Swapping side chains on a minibinder for a bacterial amidohydrolase

The target, a bacterial protein of the nicotinamide-nucleotide amidohydrolase family: MQAAIGKAVFGVDTGALEDVIVAALIERGETLATAESCTGGRLSAAITSVAGASAAFMEGACVYANEAKMRTCDVDAGALAQYGAVSEIVARQLAEGIRERAGTTYGLSTTGVAGPGGGTPEKPVGTVHVALATPQGTFHRQLRLGGDRDRITRYAAASALDLLRRHLQGVLHGDNL

The starting binder, 63 residues long: MSFEEELRDILRRYPSRDEALYELFRIMDRIDAEDGDGDSDDDDVEAAFDLFFDFERFYRRRQ

In silico complex, binder last:
């Protein structure tokens, strides 16, 4: 439970979230795969910055084009056409698809409008969806992030990691809401 | 109390890096639970990540 208590969470050159996550996954004997769009590999890079991450992190895919989302993560073409790539349903399908493809315990996804262009009134710059697929179901979170492209992608990656952290620490109860 | 004041309070009460991080996670978790019926959840979430990244920078400098 308390992965941060009594541990040197801020080890060499790593962030607190990825340290906590990798340690927890290894302790539980569980595995993770990622499907990234707007973060462009930043989520995977954060995870792999942790020494020993290969024991738990199995695969990261940067599925930037819609065709890649369909090919790699089995995202439904109808969902892409109807809701667009930046949507709850596509974020869920990305996480579920990479989990199934990699055969991992968890799948984690990001999709959003990082800017500076590409926004609409319905999905302005900073619209981000993250999802976590687990054996018991899929959790989702939508964010409206401010700032430039670097901040939006950094906070999107952090948000995805935080969603997984909450699940691993037993404080994510989205199935009850 | 502002989120910056909460960070400073955490650092005063929990000088251990690991204990301070644990308490910061508890603060972040509380914001989401309150957002179930809260007033301005997007602003609170973004402020929580600002606090978190400030916390990470603060402790990296103290290594």
């Amino acid at each position: 439970m308390q992965a941060a208590i009594g541990k040197a969470v801020f080890g060499v050159d790593t962030g607190a979230l990825e340290d906590v996550i990798v340690a927890a996954l290894i302790e539980r004997g569980e595995t993770l795969a990622t499907a990234e769009s707007c973060t462009g590999g930043r989520l995977s890079a954060a995870i792999t910055s942790v020494a020993g991450a290969s024991a738990a992190f199995m695969e990261g895919a940067c599925v930037y084009a819609n065709e890649a989302k369909m090919r790699t993560c089995d995202v439904d073409a109808g969902a892409l056409a109807q809701y667009g790539a930046v949507s709850e349903i596509v974020a869920r399908q990305l996480a579920e698809g990479i989990r199934e493809r990699a055969g991992t315990t968890y799948g984690l996804s990001t999709t959003g409008v990082a800017g500076p262009g590409g926004g609409t009134p319905e999905k302005p710059v900073g619209t981000v969806h993250v999802a976590l697929a687990t054996p018991q179901g899929t959790f989702h979170r939508q964010l409206r992030l401010g700032g430039d492209r670097d901040r939006i992608t950094r906070y999107a990656a952090a948000s995805a990691l935080d969603l997984l952290r909450r699940h691993l620490q037993g404080v994510l109860h989205g199935d009850n809401l | 109390m502002s989120f910056e004041e909460e960070l400073r309070d955490i650092l005063r009460r929990y000088p251990s890096r690991d204990e301070a991080l644990y308490e910061l996670f508890r603060i972040m978790d509380r914001i989401d639970a309150e957002d179930g019926d809260g007033d301005s959840d997007d602003d609170d979430v973004e402020a929580a990540f600002d606090l978190f990244f400030d916390f990470e920078r603060f402790y990296r400098r103290r290594q």

The site on the target includes a loop and helix spanning Asp13 to Val20, a strand from Arg141 to Leu145, and a mostly helical stretch from Arg151 to His173. All structures and outcomes here are computed predictions, untested by experiment.

Each mutant is compared with the parent, meaning the best design so far. The first parent is the starting binder, which cannot be placed on the target with confidence.

Mutant 1 carries F25E, in the binder's second helix, where Phe25 has no reliable contacts to examine. Is it predicted to bind more tightly than the parent?

Result: No, less tightly, and the swap is dropped. Its placement is also uncertain, so contacts cannot explain the cost of trading a ring for a charge.

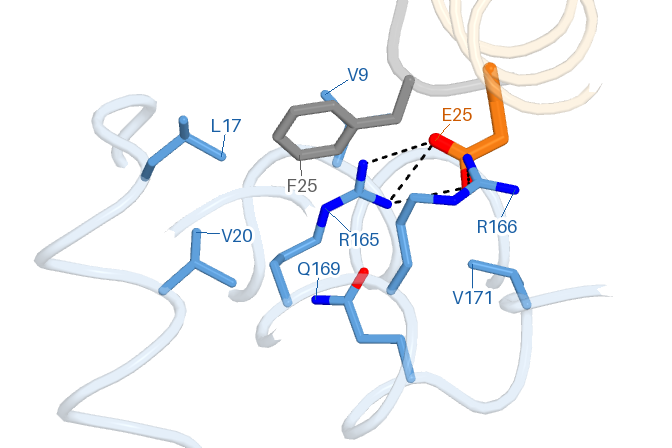
F25E near target Leu17, Val20 and Arg165, with the old side chain gray, the new one orange and target residues blue. The close-ups each come from a single predicted structure, whose polar contacts are dashed; only those that persist from model to model count as bonds in the text.

Mutant 2 combines D42E and F52Y in the binder's third helix, where neither old residue has a defined partner. Would the pair be expected to raise or lower binding?

Result: Raise it, most likely, and greatly. This becomes the parent. The binder now has a credible placement, with Glu42 against target Leu143 and Arg144, and Tyr52 resting on target Ala16 and Leu17 and hydrogen bonding to their backbone. Glutamate's longer reach and tyrosine's hydroxyl may both help, but their shares cannot be separated.

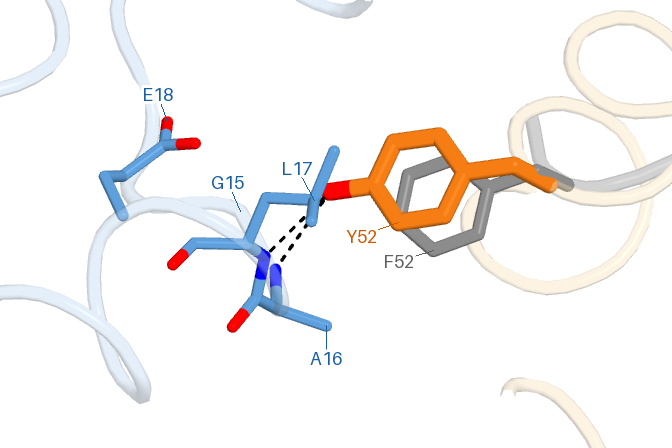
F52Y beside target Gly15, Ala16, Leu17 and Glu18.

Mutant 3 makes the swap Y59R, at a third-helix tyrosine with no lasting target contact. Could it tighten the binder's modelled hold?

Result: No, the predicted hold is far looser, and the parent stays. Arg59 only grazes target Thr14. The contacts leave the loss unexplained, though the tyrosine might support the binder's own fold.

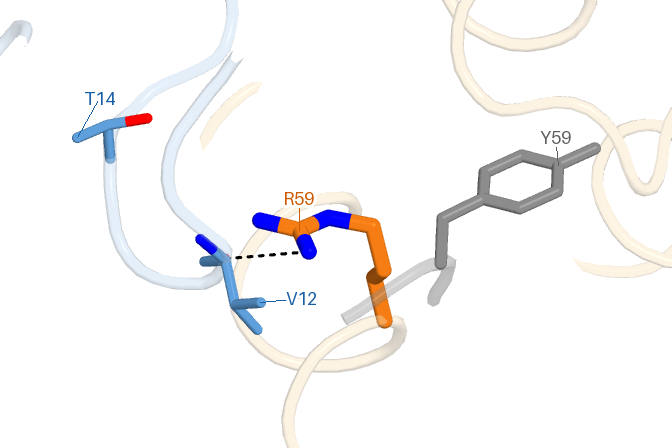
Y59R with target Val12 and Thr14.

Mutant 4 carries G36E, replacing a binder loop glycine that does not engage the target. Does it lose predicted affinity?

Result: No, computed affinity is roughly preserved, and the parent is unchanged. Glu36 finds no steady partner either, which may be why little happens. Elsewhere, binder Glu56 comes near the similarly charged target Glu18.

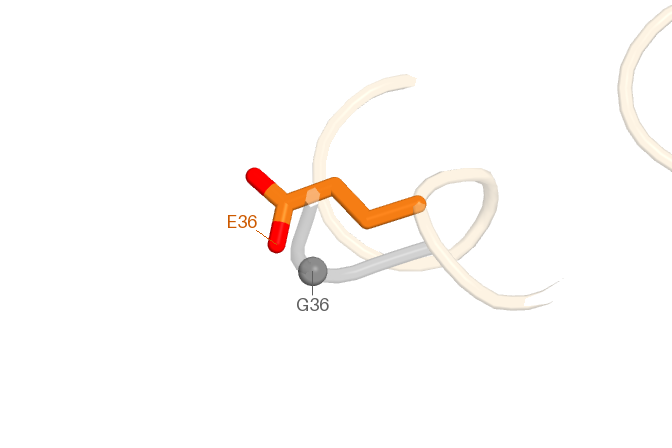
G36E, with no target residue close enough to draw.

Mutant 5 pairs D29N with E42D. Asp29, in the binder's second helix, forms salt bridges with target Arg165 and Arg166, while Glu42 lies against target Leu143 and Arg144. Is the predicted effect beneficial, detrimental or neutral?

Result: Strongly detrimental, so neither swap is kept. The binder no longer has a dependable placement. Asparagine lacks the charge for a salt bridge and aspartate has less reach than glutamate, so either could be responsible.

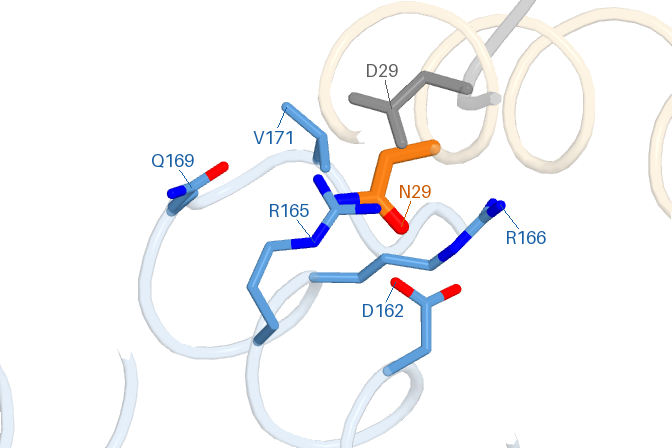
D29N, laid onto the parent's pose, near target Arg165 and Arg166.

Mutant 6 brings E46K and F49Y to the third helix. Binder Glu46 forms a salt bridge with target Arg151, hydrogen bonds to the target's Gly146 backbone and touches its Leu145 and Tyr155. Binder Phe49 covers target Tyr155, Ala158, Ser159 and Asp162. How does modelled binding change?

Result: It erodes badly, and the parent stands. Tyr49 keeps the old contacts and adds a hydrogen bond to target Asp162, but Lys46 loses the glutamate's interactions and puts a positive charge beside target Arg151. Binder Val45 also leaves target Arg141. The charge reversal is the likelier cause, though it is not tested alone.

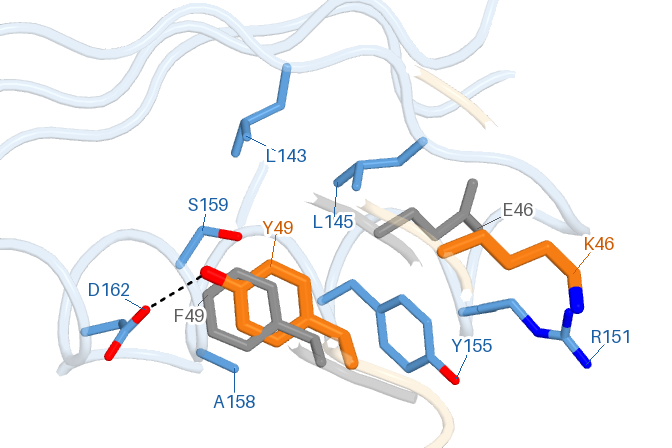
F49Y and E46K among target Arg151, Tyr155, Ala158 and Asp162.

Mutant 7 carries V45N and F49N. Binder Val45 sits against target Arg141 and Leu143, a helical turn from where Phe49 meets the target's Tyr155 and Ala158. Is it predicted to bind more tightly?

Result: No, far less tightly, and it is set aside. No convincing complex emerges. Two polar amides probably make poor substitutes for nonpolar side chains, since burying an amide is costly without hydrogen bond partners.

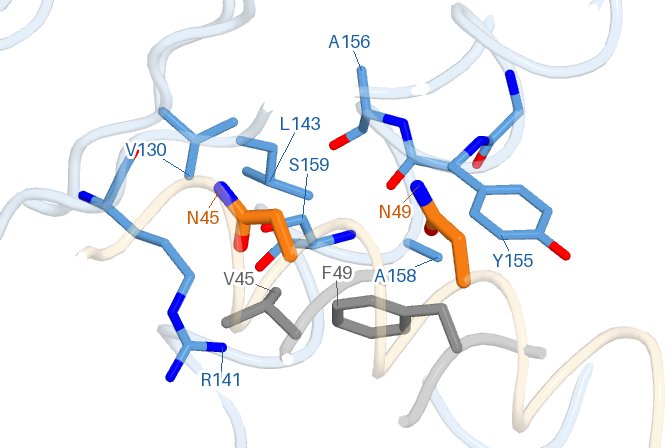
F49N and V45N, laid onto the parent's pose, with target Arg141, Leu143 and Tyr155.

Mutant 8 joins M28Y to F49W. Met28, in the binder's second helix, hydrogen bonds through its backbone to target Arg166, and Phe49 rests on the target helix around Ala158. Should these swaps be expected to raise or lower binding?

Result: Lower it, most likely, and by a lot. Both are discarded. The binder's position becomes uncertain, leaving no new contacts to read. Either bulkier side chain might crowd the interface or disturb the binder's helices.

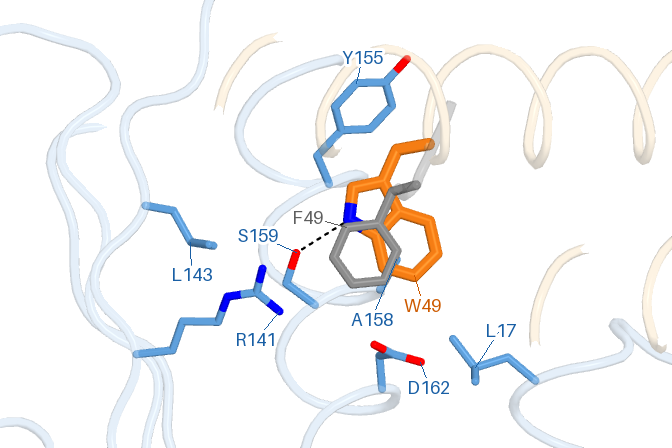
F49W amid target Leu143, Tyr155, Ala158 and Asp162.

Mutant 9 has F25L and D29R. In the parent, Phe25 nestles against target Leu17, Val20 and Arg165, and Asp29 pairs with target Arg165 and Arg166. Could these swaps give a tighter predicted hold?

Result: No, a much looser one, and the parent remains. The mutant cannot be placed reliably. An arginine facing two target arginines would plausibly be repelled, and leucine may fill the ring's space poorly, but this pair cannot distinguish the two effects.

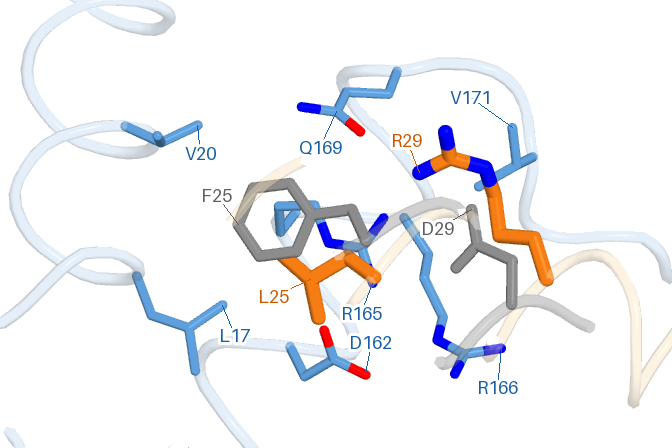
F25L and D29R, laid onto the parent's pose, near target Leu17, Val20, Arg165 and Arg166.

Mutant 10 makes the swap D50F in the third helix. Binder Asp50 forms a salt bridge with target Arg151 and a hydrogen bond with target Tyr155. Does the mutant lose computed affinity?

Result: Yes, much predicted affinity is lost, so Asp50 stays. The complex is no longer well defined. Phenylalanine can make neither polar interaction, which suggests that the aspartate helps anchor this helix.

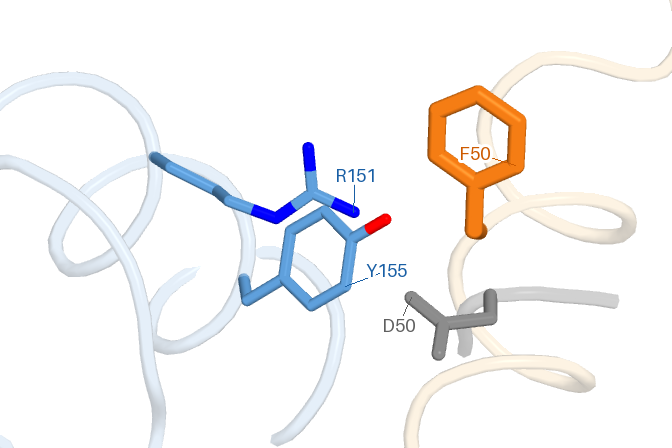
D50F beside target Arg151 and Tyr155.

Mutant 11 takes F25L alone, replacing the ring that meets target Leu17, Val20 and Arg165. Which label fits the prediction: beneficial, detrimental or neutral?

Result: Detrimental, by a wide margin, and Phe25 is retained. Leu25 reaches only target Arg165. Binder Arg17 stops resting on target Ala16, binder Val45 leaves target Arg141 and Leu143, and binder Glu56 nears the like charge of target Glu18. The ring seems to seat the whole binder, so mutant 9 need not owe its loss to D29R.

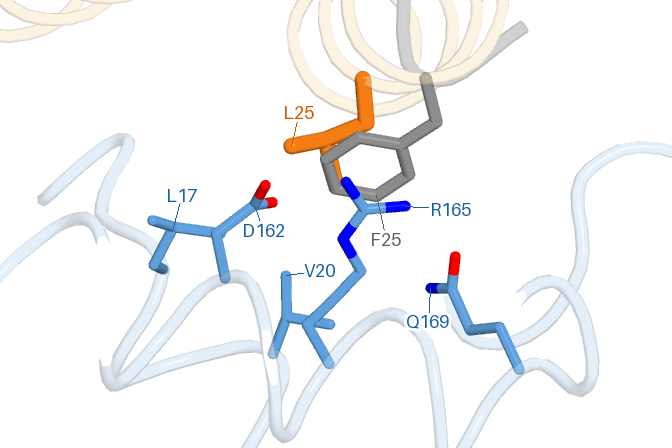
F25L with target Leu17, Val20 and Arg165.

Mutant 12 carries F49L, where the old ring touches target Tyr155, Ala158, Ser159 and Asp162. What does this do to predicted binding?

Result: It boosts it, and this mutant becomes the parent. Leu49 keeps target Tyr155, Ala158 and Ser159 but lets go of Asp162. Binder Glu42 gains contact with target Gln142, while binder Asp32 loses its close packing against target Arg166. Leucine may fit this space more comfortably while remaining nonpolar, a reading consistent with the mutants containing tyrosine, tryptophan and asparagine here.

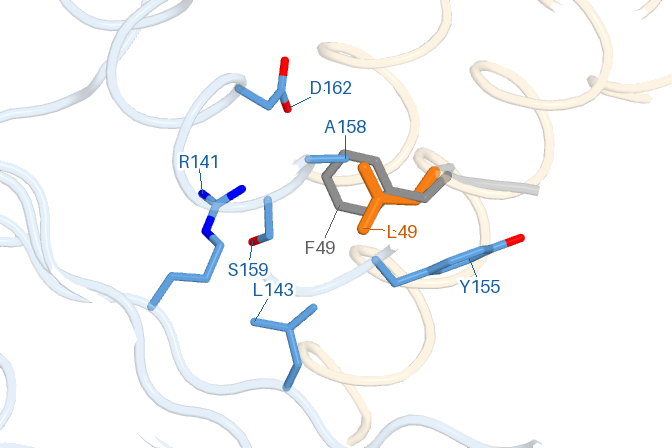
F49L among target Tyr155, Ala158, Ser159 and Asp162.

Mutant 13 applies Y59R to the new parent, whose Tyr59 still has no steady target partner. Is the modelled binding tighter?

Result: No, it is predicted to be far weaker, and the swap is dropped. Arg59 forms a salt bridge with target Asp13, as does binder Arg60, and it hydrogen bonds to the backbone of target Thr14. However, binder Arg17 loses its own bond to that backbone and its contact with target Ala16. The new interactions may merely displace old ones, though the loss in mutant 3 points to the missing tyrosine itself.

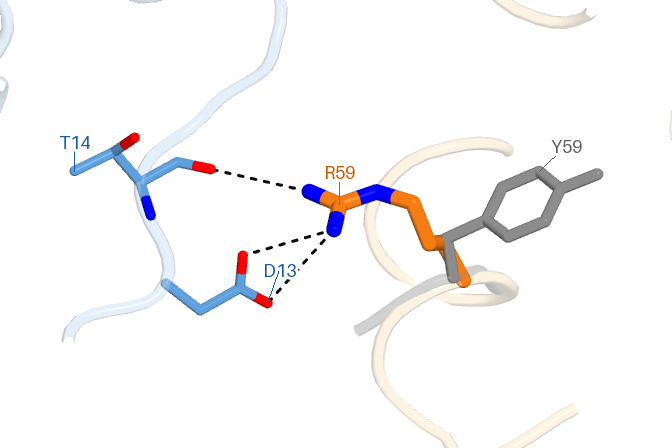
Y59R beside target Asp13 and Thr14.

Mutant 14 combines G36E in the binder's loop with R61A in its third helix. Neither old residue touches the target consistently. Would binding be expected to rise or fall?

Result: Rise, most likely, and both swaps pass into the parent. The Glu36 backbone hydrogen bonds to target His173, and binder Glu34 settles against that histidine and bonds to its backbone. Binder Met28 loses its bond to target Arg166, and binder Asp32 approaches the like charge of target Asp162. A repositioned loop may explain the gain, but G36E alone was neutral in an earlier parent, and shedding a positive charge could also suit this arginine-rich site.

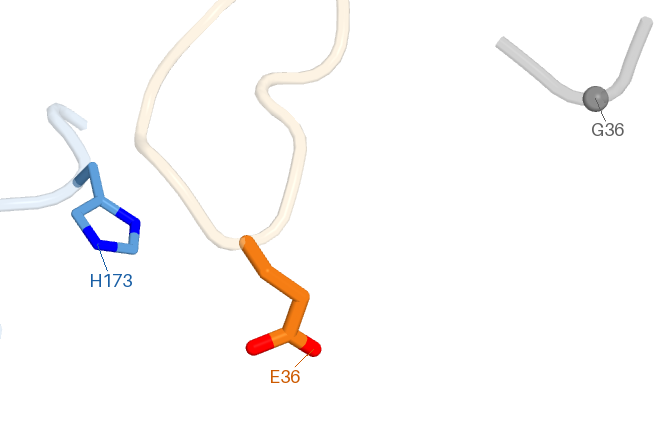
G36E near target His173, with the old binder laid onto the new pose.

Mutant 16 follows below; first comes mutant 15, with F25R and F53H. Binder Phe25 lies on target Leu17, Val20 and Arg165, and Phe53, in the third helix, on target Arg154, Tyr155 and Ala158. Could the pair strengthen the computed hold?

Result: No, the predicted hold is far looser, and neither swap survives. No trustworthy placement is found. Both swaps put polar groups where nonpolar rings were, and Arg25 may also repel target Arg165, so the blame cannot be divided.

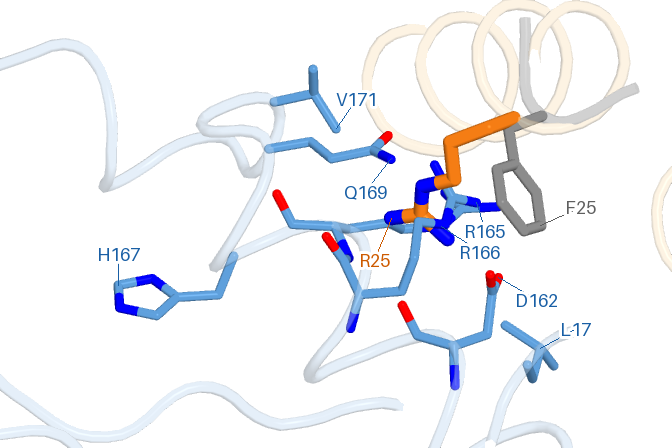
F25R, laid onto the parent's pose, near target Leu17, Arg165 and Arg166.

Mutant 16 pairs D32Q with Y59R. Binder loop residue Asp32 forms salt bridges with target Arg141 and Arg166 while lying near target Asp162, and binder Tyr59 has no regular contact. Is predicted affinity lost?

Result: Yes, a great deal, and the parent is kept. Gln32 hydrogen bonds to target Arg141 and Asp162 and leans on target Arg166, and binder Asp29 now touches target Val171. The loop's hydrogen bonds to target His173 vanish, as does binder Arg17's contact with target Ala16. Losing the salt bridges may hurt, but Y59R is costly enough alone to obscure the effect of D32Q.

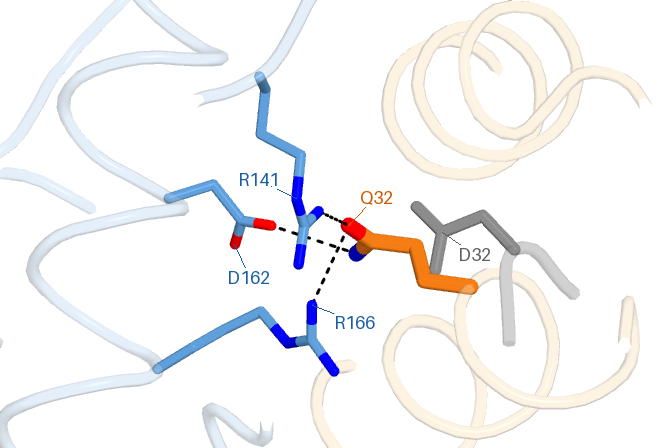
D32Q among target Arg141, Asp162 and Arg166.

Mutant 17 carries D41P, in the loop just before the binder's third helix, together with Y59R. Neither old residue has a steady target contact. Is the expected effect beneficial, detrimental or neutral?

Result: Heavily detrimental in the prediction, so the parent stands. The binder has no reliable placement. Proline could restrict the loop, but Y59R may account for the loss by itself.

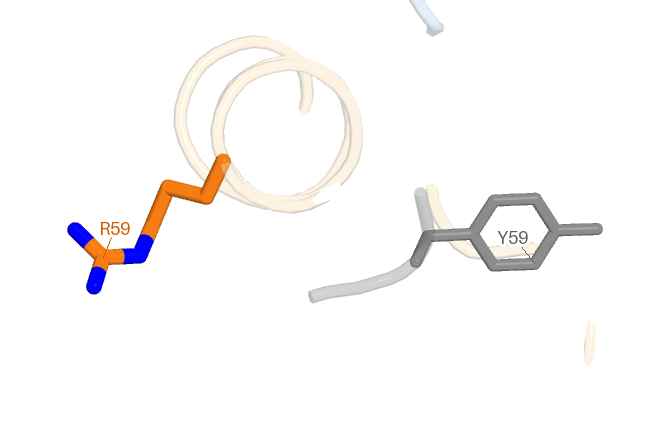
Y59R, laid onto the parent's pose, with no target residue near enough to draw.

The best design is mutant 14, which carries G36E, D42E, F49L, F52Y and R61A and is predicted to bind far better than the start, with a confidently modelled interface.

Its sequence: MSFEEELRDILRRYPSRDEALYELFRIMDRIDAEDEDGDSDEDDVEAALDLYFDFERFYRARQ

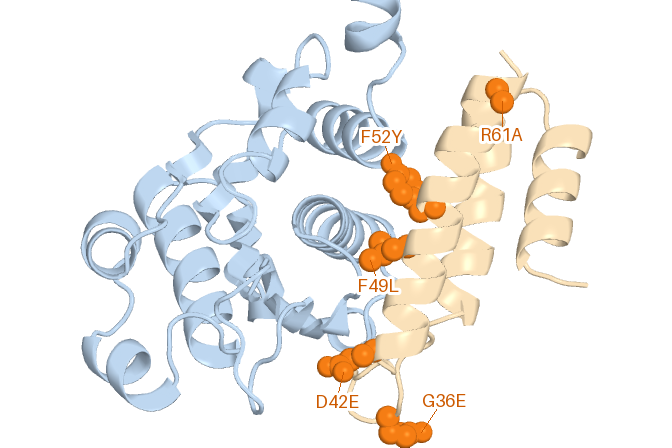
The whole final complex, with the target pale blue, the binder pale orange and side chains that differ from the start as orange spheres.

The predictions favor a binder that meets this target's arginines with acidic side chains. Binder Asp29 pairs with target Arg165 and Arg166, binder Asp32 with target Arg141 and Arg166, and binder Glu46 and Asp50 with target Arg151. Of these acids, only Asp50 is tested by a single swap.

Between the charges, they favor nonpolar side chains of the proper size: phenylalanine at binder position 25 against target Leu17 and Val20, and the smaller leucine at 49 against target Tyr155 and Ala158, flanked by binder Val45 and Phe53. Binder Glu42 along the target strand and Tyr52 on the backbone of target Ala16 and Leu17 are favored as a pair, as are binder Glu36 and Ala61.

The predictions argue against leucine or a charge at binder position 25 and against replacing the acid at 50 with a ring. Less certainly, because the swaps come in pairs, they disfavor positive charges at 29 and 46 and bulky or polar residues at 49. They also consistently prefer tyrosine to arginine at 59, even though that tyrosine makes no steady contact with the target.